Nanobody designs against a bacterial DUF86 domain-containing protein

Target sequence: MSISERYRQILERIDQESDHLYEILPESTNKALRLVDIATEELQDLVDSVGEIPQFQLEAKLSPVLLDAHGYLDRARVMLEKDGHQRAVDIIWELEQGIYRLLNDL

Starting nanobody, numbered sequentially along the chain: QVQLQESGGGSVQAGGSLTLSCAASGYGIGRKTIGWFRQAPGKENEGVAAINLDDGSTTYADSVKGRFTISRDNAKDTVYLRMNSLKPEDTAIYYCASSRRYTLSSSTYLYWGQGTQVTVSS

Predicted starting complex, target first:
């Protein structure tokens, strides 16, 4: 599977899980879920052009975006953990691992 | 990234009308929700109206139903807030904003315009 296909799969997964989190969590968690939406938007800005990035530029172009998205997700996870939302914590942690695996393969 | 620019604010007598415009651009804007929010001095930000640009759905705060109308142009790059029967309590800075969620809750809106002043005198 190409790097660009893996990138798009990560975005699809985060988009699907963010919708799910809004369904299962109360409005009191919206500040945390806003961070998940920011991560999604950061990844989405590159999605249409990621398949056109030359191989030698992939790390330089993708790493900053993936690291920023990971940071937003981690902040959201910490906030939700403090409030005891363990199901959401587990979901976000898996999303962070998916980003980390792609980062390691660049 | 999304860019939003409000225009059309101004002063009007009670009972009058104004139309605000929000020029919206950016990746995926046609699939997003555009909302209008307002903030009066000393008050919290209040959701006024929102339109889901993907399917055209609209929602309104109870305080403006029947008086305000949110709409969009065919290109989905300009959103309008037509305000009729204006009251002094409608005086506020009006902001347009974008969200991936169809809601009047400001906490989900990621990108915001600079605001345009609406003043309604009695």
């Amino acid at each position: 599977m190409s790097i660009s296909e893996r990138y798009r799969q990560i975005l699809e997964r985060i988009d699907q899980e963010s919708d799910h989190l809004y369904e299962i969590l109360p409005e009191s968690t919206n500040k945390a879920l806003r961070l998940v939406d920011i991560a999604t938007e950061e990844l989405q800005d590159l999605v249409d052009s990621v398949g056109e990035i030359p191989q030698f530029q992939l790390e330089a172009k993708l790493s900053p975006v993936l690291l920023d998205a990971h940071g937003y997700l981690d902040r959201a996870r910490v906030m939700l953990e403090k409030d005891g939302h363990q199901r959401a914590v587990d979901i976000i942690w898996e999303l962070e691992q998916g980003i980390y695996r792609l980062l390691n393969d660049l | 990234q999304v860019q939003l620019q409000e225009s059309g604010g101004g002063s009007v007598q009670a009972g009058g009308s104004l139309t605000l415009s929000c020029a919206a651009s950016g990746y995926g804007i046609g699939r997003k929700t555009i909302g209008w929010f307002r903030q009066a001095p000393g008050k919290e930000n209040e959701g006024v109206a929102a339109i889901n640009l993907d399917d055209g759905s609209t929602t309104y705060a109870d305080s403006v139903k029947g008086r305000f109308t949110i709409s969009r142009d065919n290109a989905k790059d300009t959103v309008y807030l037509r305000m009729n029967s204006l009251k002094p309590e409608d005086t506020a800075i009006y902001y347009c904003a974008s969200s991936r969620r169809y809601t009047l809750s400001s906490s989900t809106y990621l990108y915001w315009g600079q605001g345009t002043q609406v003043t309604v005198s009695s």

All structures and outcomes described here are computed predictions, and none has been checked by experiment.

1. Y27R/R100G/S107R alters CDR1 and CDR3 of the starting nanobody, the initial template, which has no reliable pose from which to read contacts. The design ranks worse. It also lacks a defined binding mode, so contacts cannot explain the decline.

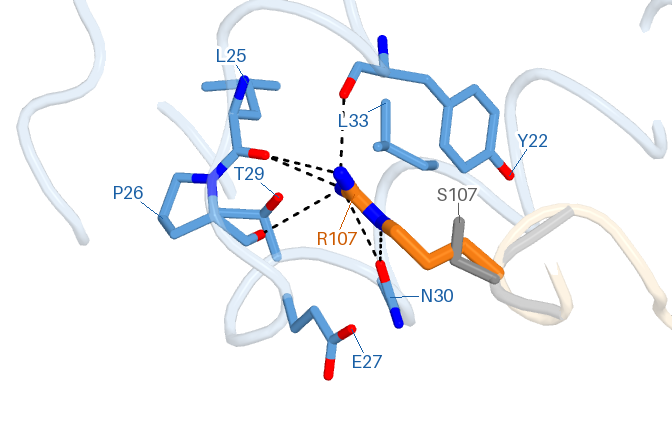
S107R near target Y22, E27 and N30, with the old binder laid onto the new pose (old side chain gray, new orange, target residues blue). The close-ups each come from a single predicted structure, whose polar contacts are dashed; a bond that most other predictions lack is treated as absent in the text.

2. T103R replaces a CDR3 threonine, again with no assignable contacts. This substitution is predicted to be very helpful, and the design becomes the template. A pose emerges in which binder R101 pairs with target D15, D19 and D37, and binder K32 with target E41. R103 itself only grazes target Y22 and E23. Added positive charge may suit this acidic surface, but such light contact does not account for so large a gain.

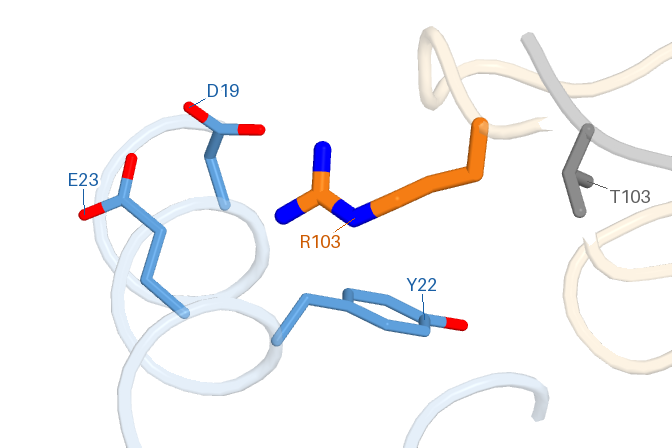
T103R with target D19, Y22 and E23.

3. K32L/R101Y/R103K changes the CDR1 lysine paired with target E41, the CDR3 arginine bridging target D15, D19 and D37, and the arginine brushing target Y22 and E23. The design ranks far worse and has no dependable pose. Removing the salt bridges of binder K32 and R101 is a likely cause, although the substitutions cannot be separated.

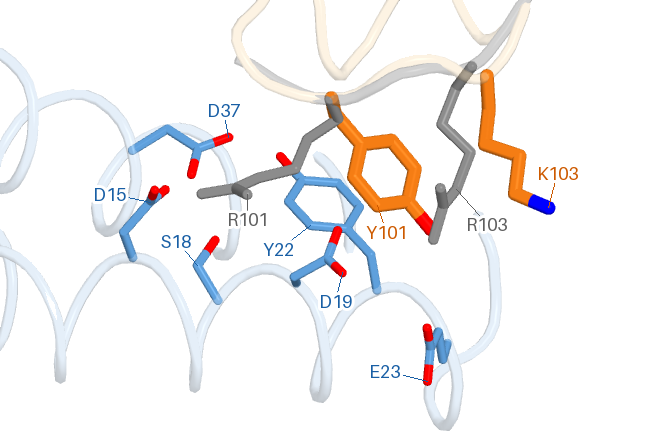
R101Y/R103K laid onto the template pose, with target D15, D19, Y22, E23 and D37.

4. In G30E/K32Y/T108I, the CDR1 glycine has no steady contact, K32 forms a salt bridge with target E41, and T108 in CDR3 rests on target Y22. The combination ranks better and is carried forward. Y32 hydrogen-bonds to and packs against target E41, I108 lies against target Y22 and N30, and E30 makes no lasting contact. Binder R31 gains contacts with target Q44 and D48, while R101 gives up its backbone bond to target D15 and its packing on D19. Broader packing plausibly outweighs the lost lysine charge, but no single substitution can be credited.

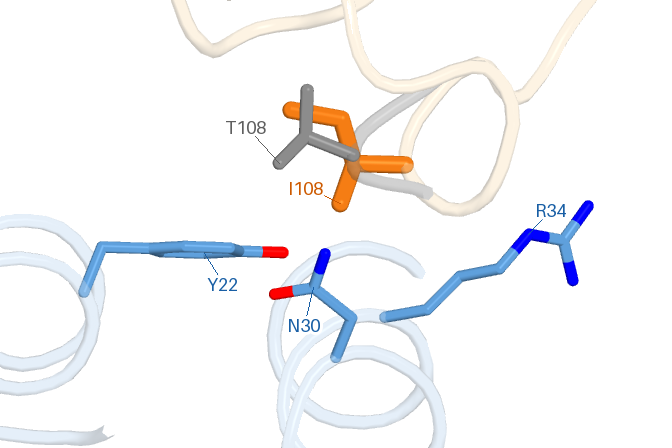
T108I with target Y22, N30 and R34.

5. R101I/S107W/Y109E lies entirely in CDR3. R101 engages the target's acidic cluster along with S18 and Y22, S107 hydrogen-bonds to target N30, and Y109 skims target R34. Together the substitutions are predicted to be very harmful, leaving no credible pose. Isoleucine cannot replace the arginine's salt bridges, and the bulky tryptophan or the loss of the tyrosine may add to the cost.

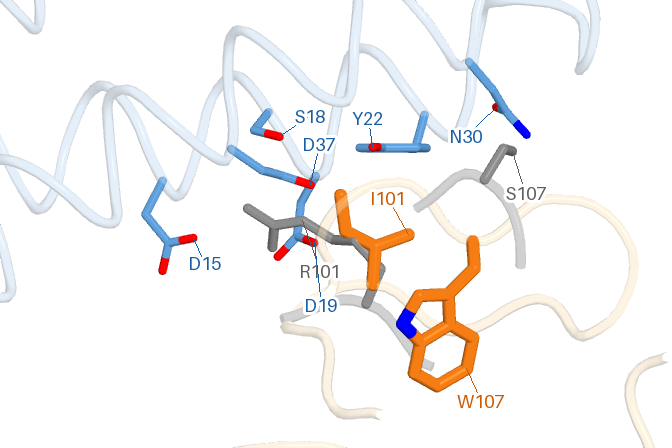
R101I/S107W laid onto the template pose, with target D15, D19, N30 and D37.

6. R101K/S105R/S107T exchanges the same arginine and the CDR3 serines that hydrogen-bond to target N30. The design ranks far worse, with its placement on the target now uncertain. Lysine keeps the charge but lacks the broad guanidinium group that can span several carboxylates. That difference may matter, although the serine replacements could equally be responsible.

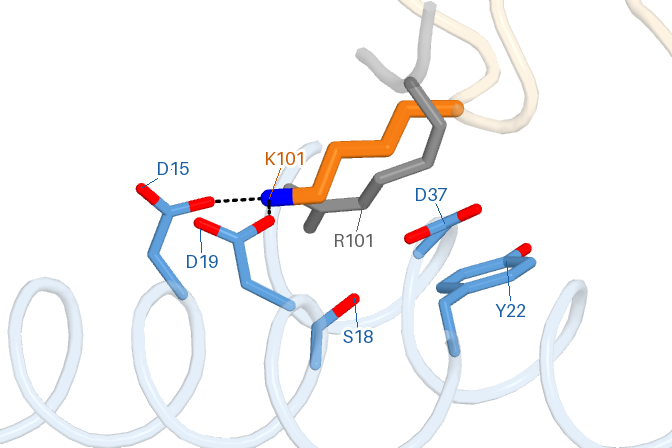
R101K with target D15, S18, D19, Y22 and D37.

7. Y27F/R31I/S107G concerns the CDR1 tyrosine resting on target D48, the arginine that packs against target Q44 and pairs with D48, and the serine bonded to target N30. A much worse ranking follows, and no reliable pose remains. Each substitution removes a polar group, so the loss may reflect weakened anchoring at both ends of the site.

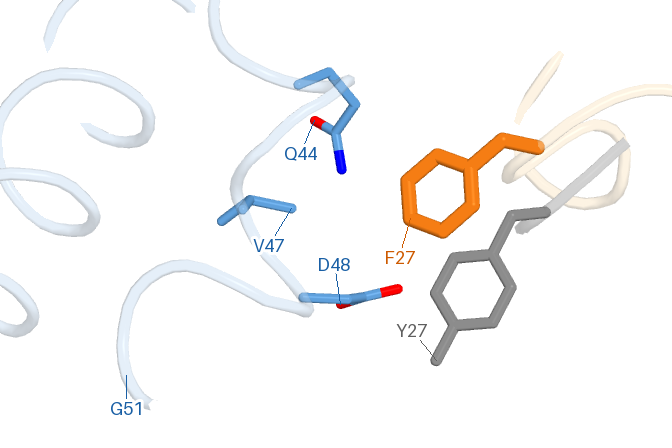
Y27F with target Q44, V47, D48 and G51.

8. Y27Q/R100N/I108F replaces Y27, which lies on target D48; R100 in CDR3, which bridges target D15 and E41 and packs against T40; and I108, which contacts target Y22 and N30. The set is predicted to be strongly harmful, and the binding mode becomes undefined. Short, neutral asparagine cannot reproduce the arginine's salt bridges, which is one plausible cause among these changes.

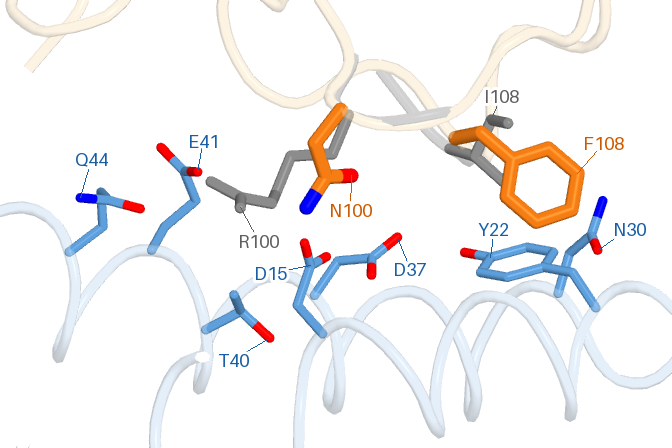
R100N/I108F laid onto the template pose, with target D15, Y22, N30 and E41.

9. S57T/S107D/I108V combines a CDR2 position that has no steady contact with the serine bonded to target N30 and the isoleucine against target Y22 and N30. This design ranks worse, and the template stays. D107 packs against target N30 and K31 without the hydrogen bond, V108 keeps the isoleucine's partners, and T57 remains uninvolved. Binder R103 gains a bond to target N30, but R101 loses its salt bridge to target D15, R100 its packing on T40, and binder Q1 its backbone bond to target D45. The smaller valine may seat the loop less well.

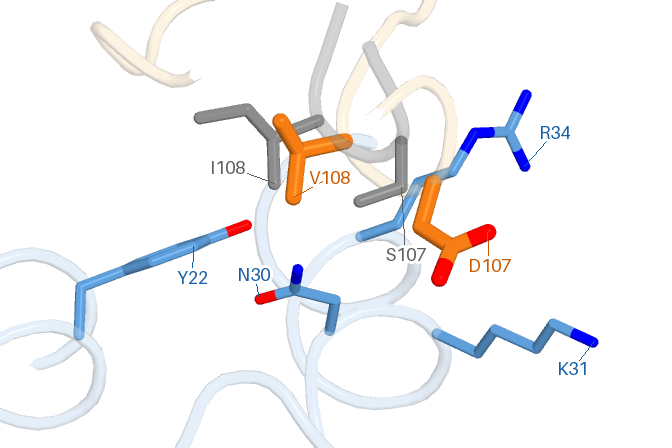
I108V/S107D with target Y22, N30, K31 and R34.

10. D54S/S57T/S107D changes two CDR2 residues without steady contacts and, again, the serine bonded to target N30. The result ranks better and becomes the template. D107 hydrogen-bonds to and packs against target N30, and its backbone bonds to target R34. Binder R103 now reaches the backbone of target L25 and P26 and lies against E27, suggesting a better-seated CDR3. Since design 9 shares S57T/S107D, the difference between them comes from keeping I108, adding D54S, or both. Position 54 still makes no steady contact, though removing an acid may help against an acidic target.

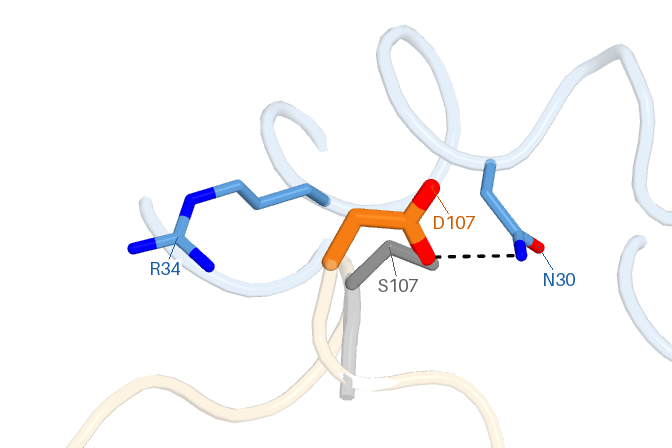
S107D with target N30 and R34.

11. Y109K replaces a CDR3 tyrosine whose backbone hydrogen-bonds to target R34. On its own, this substitution is predicted to be very harmful, and the pose is no longer reliable. The contact does not explain this, since lysine has the same backbone. The aromatic ring may support the loop's shape, which would also fit the result with glutamate in design 5.

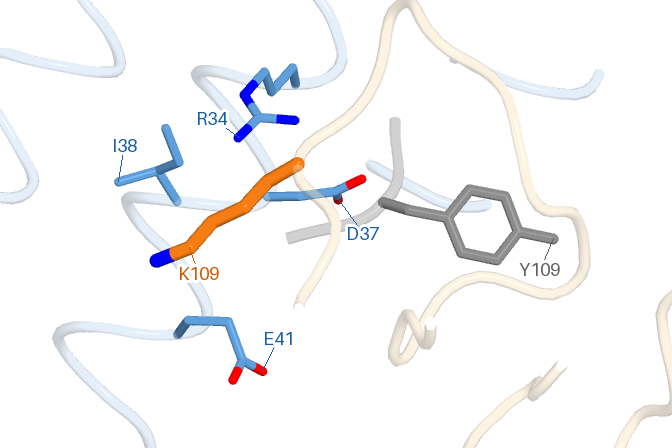
Y109K laid onto the template pose, with target R34, D37, I38 and E41.

12. S105T/D107G/Y109K alters the serine now bonded to target E27, the aspartate contacting target N30 and R34, and the tyrosine bonded to R34. The design ranks far worse and yields no convincing pose. Y109K alone is enough for such a drop, so little can be inferred about the other substitutions.

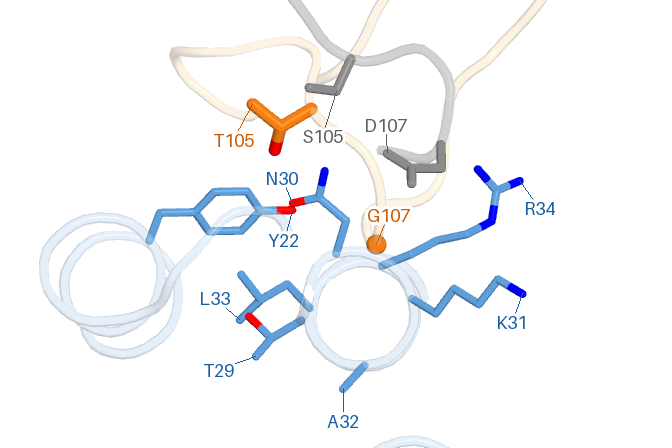
D107G/S105T laid onto the template pose, with target Y22, N30, K31 and R34.

13. S105E/L110A/Y111N acts on CDR3, where S105 bonds to target E27, L110 packs against target R34, D37 and E41, and Y111 bonds to and rests on E41. The predicted effect is strongly harmful. E105 sits near the like charge of target E27, A110 loses steady contact, and N111 only brushes target E41. The pose shifts: binder Y32 loses its bond to target E41, R100 leaves E41 and pairs with target D19, and R31 pairs with target D15. Repulsion and reduced packing probably both contribute.

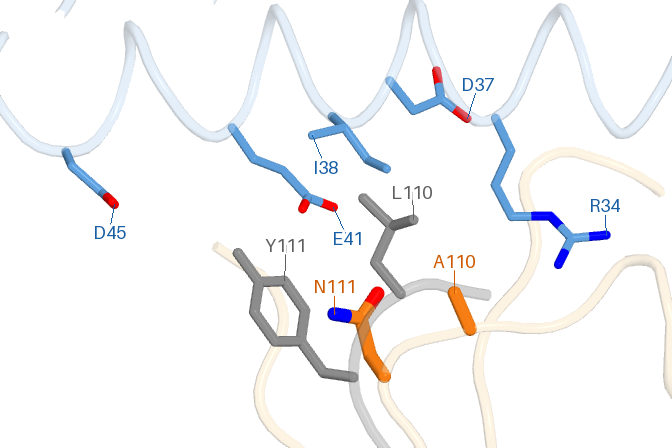
L110A/Y111N with target R34, D37, I38 and E41.

14. R100E/R101Y/R103E replaces the CDR3 arginines. R100 and R101 pair with target D15, D19, D37 and E41 between them, and R103 bonds to target N30 and the backbone of Y22, L25 and P26. The design ranks far worse, with no settled pose. The loop turns from basic to acidic and is probably repelled by the target's carboxylates.

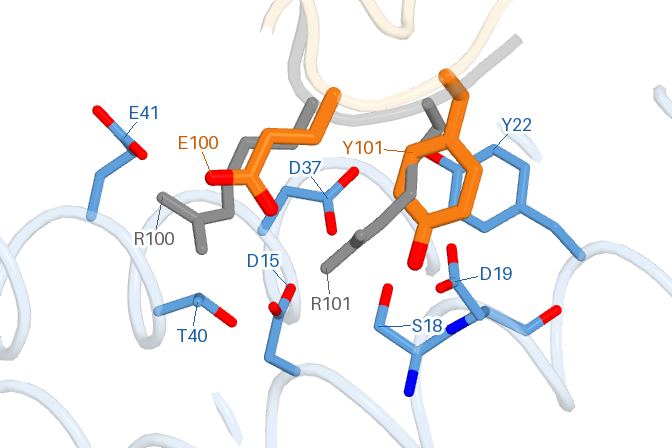
R101Y/R100E laid onto the template pose, with target D15, D19, D37 and E41.

15. R31K/R103S/I108G shortens the CDR1 arginine at target Q44 and D48, the arginine bonded to the target backbone around L25, and the isoleucine against target Y22 and N30. These substitutions are predicted to be very harmful. S103 and G108 retain only glancing contact with target E27 and N30, respectively. In a shifted pose, binder K31 pairs with target D15 and D19, while Y32 leaves target E41 and Y27 moves from target D48 to Q44. The new salt bridges apparently do not compensate for the lost hydrogen bonds and packing.

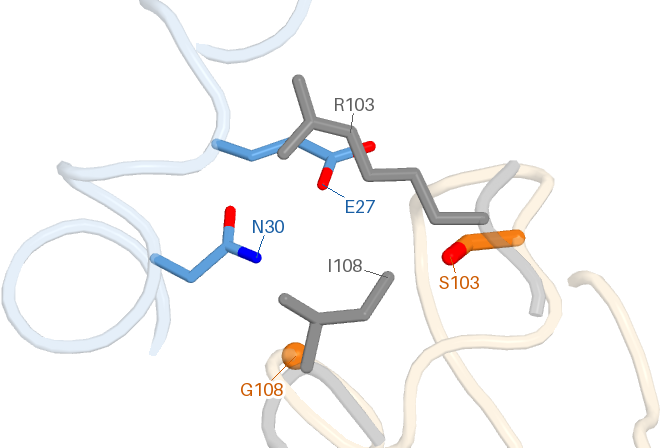
R103S/I108G with target E27 and N30, the old binder laid onto the new pose.

16. R100E reverses the charge of the arginine that bridges target D15 and E41 and packs against T40. The design ranks far worse and cannot be placed reliably. Here the substitution is isolated, and attraction presumably becomes repulsion. A need for a long, positive side chain also fits the results with glycine and asparagine in designs 1 and 8.

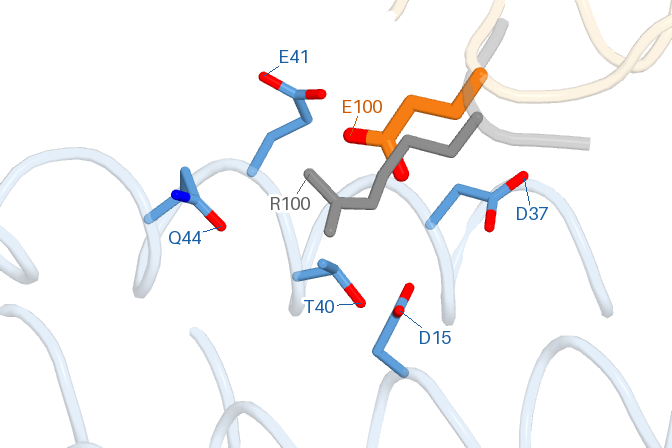
R100E with target D15, D37, T40, E41 and Q44.

The best overall is design 10, which carries G30E/K32Y/D54S/S57T/T103R/S107D/T108I. It ranks far better than the starting nanobody and has a confidently predicted interface.

Final sequence: QVQLQESGGGSVQAGGSLTLSCAASGYGIERYTIGWFRQAPGKENEGVAAINLSDGTTTYADSVKGRFTISRDNAKDTVYLRMNSLKPEDTAIYYCASSRRYRLSSDIYLYWGQGTQVTVSS

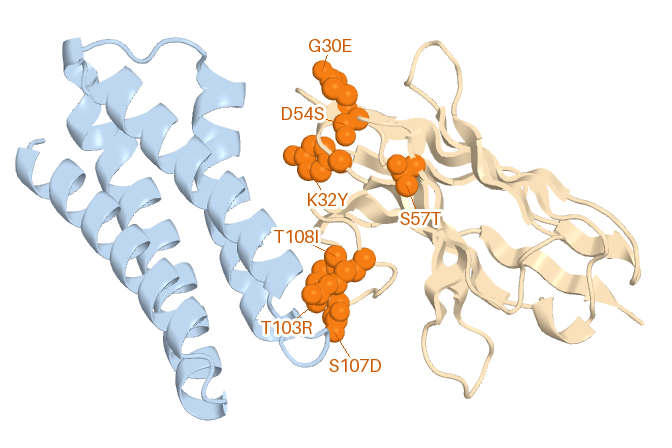
The final complex, with the target pale blue, the binder pale orange and side chains that differ from the start as orange spheres.

The predictions favor a binder that meets this acidic, largely helical surface with CDR3 arginines: R100 at target D15 and E41, R101 at target D15, D19 and D37, and R103 along the target backbone at Y22, L25 and P26. Nearby, they favor small polar residues, with S105 at target E27 and D107 at target N30, and an isoleucine at 108 against target Y22 and N30. Binder Y32, L110 and Y111 provide packing around target E41, the tyrosines adding hydrogen bonds, while Y27 and R31 hold the edge at target D48. Tyrosine is also preferred at 109.

The changes to avoid most clearly are glutamate at binder position 100 and lysine at 109. Designs that swap interface arginines for lysine, put an acid beside target E27, or shrink binder residues 108, 110 or 111 also rank worse, although that evidence comes from combined substitutions.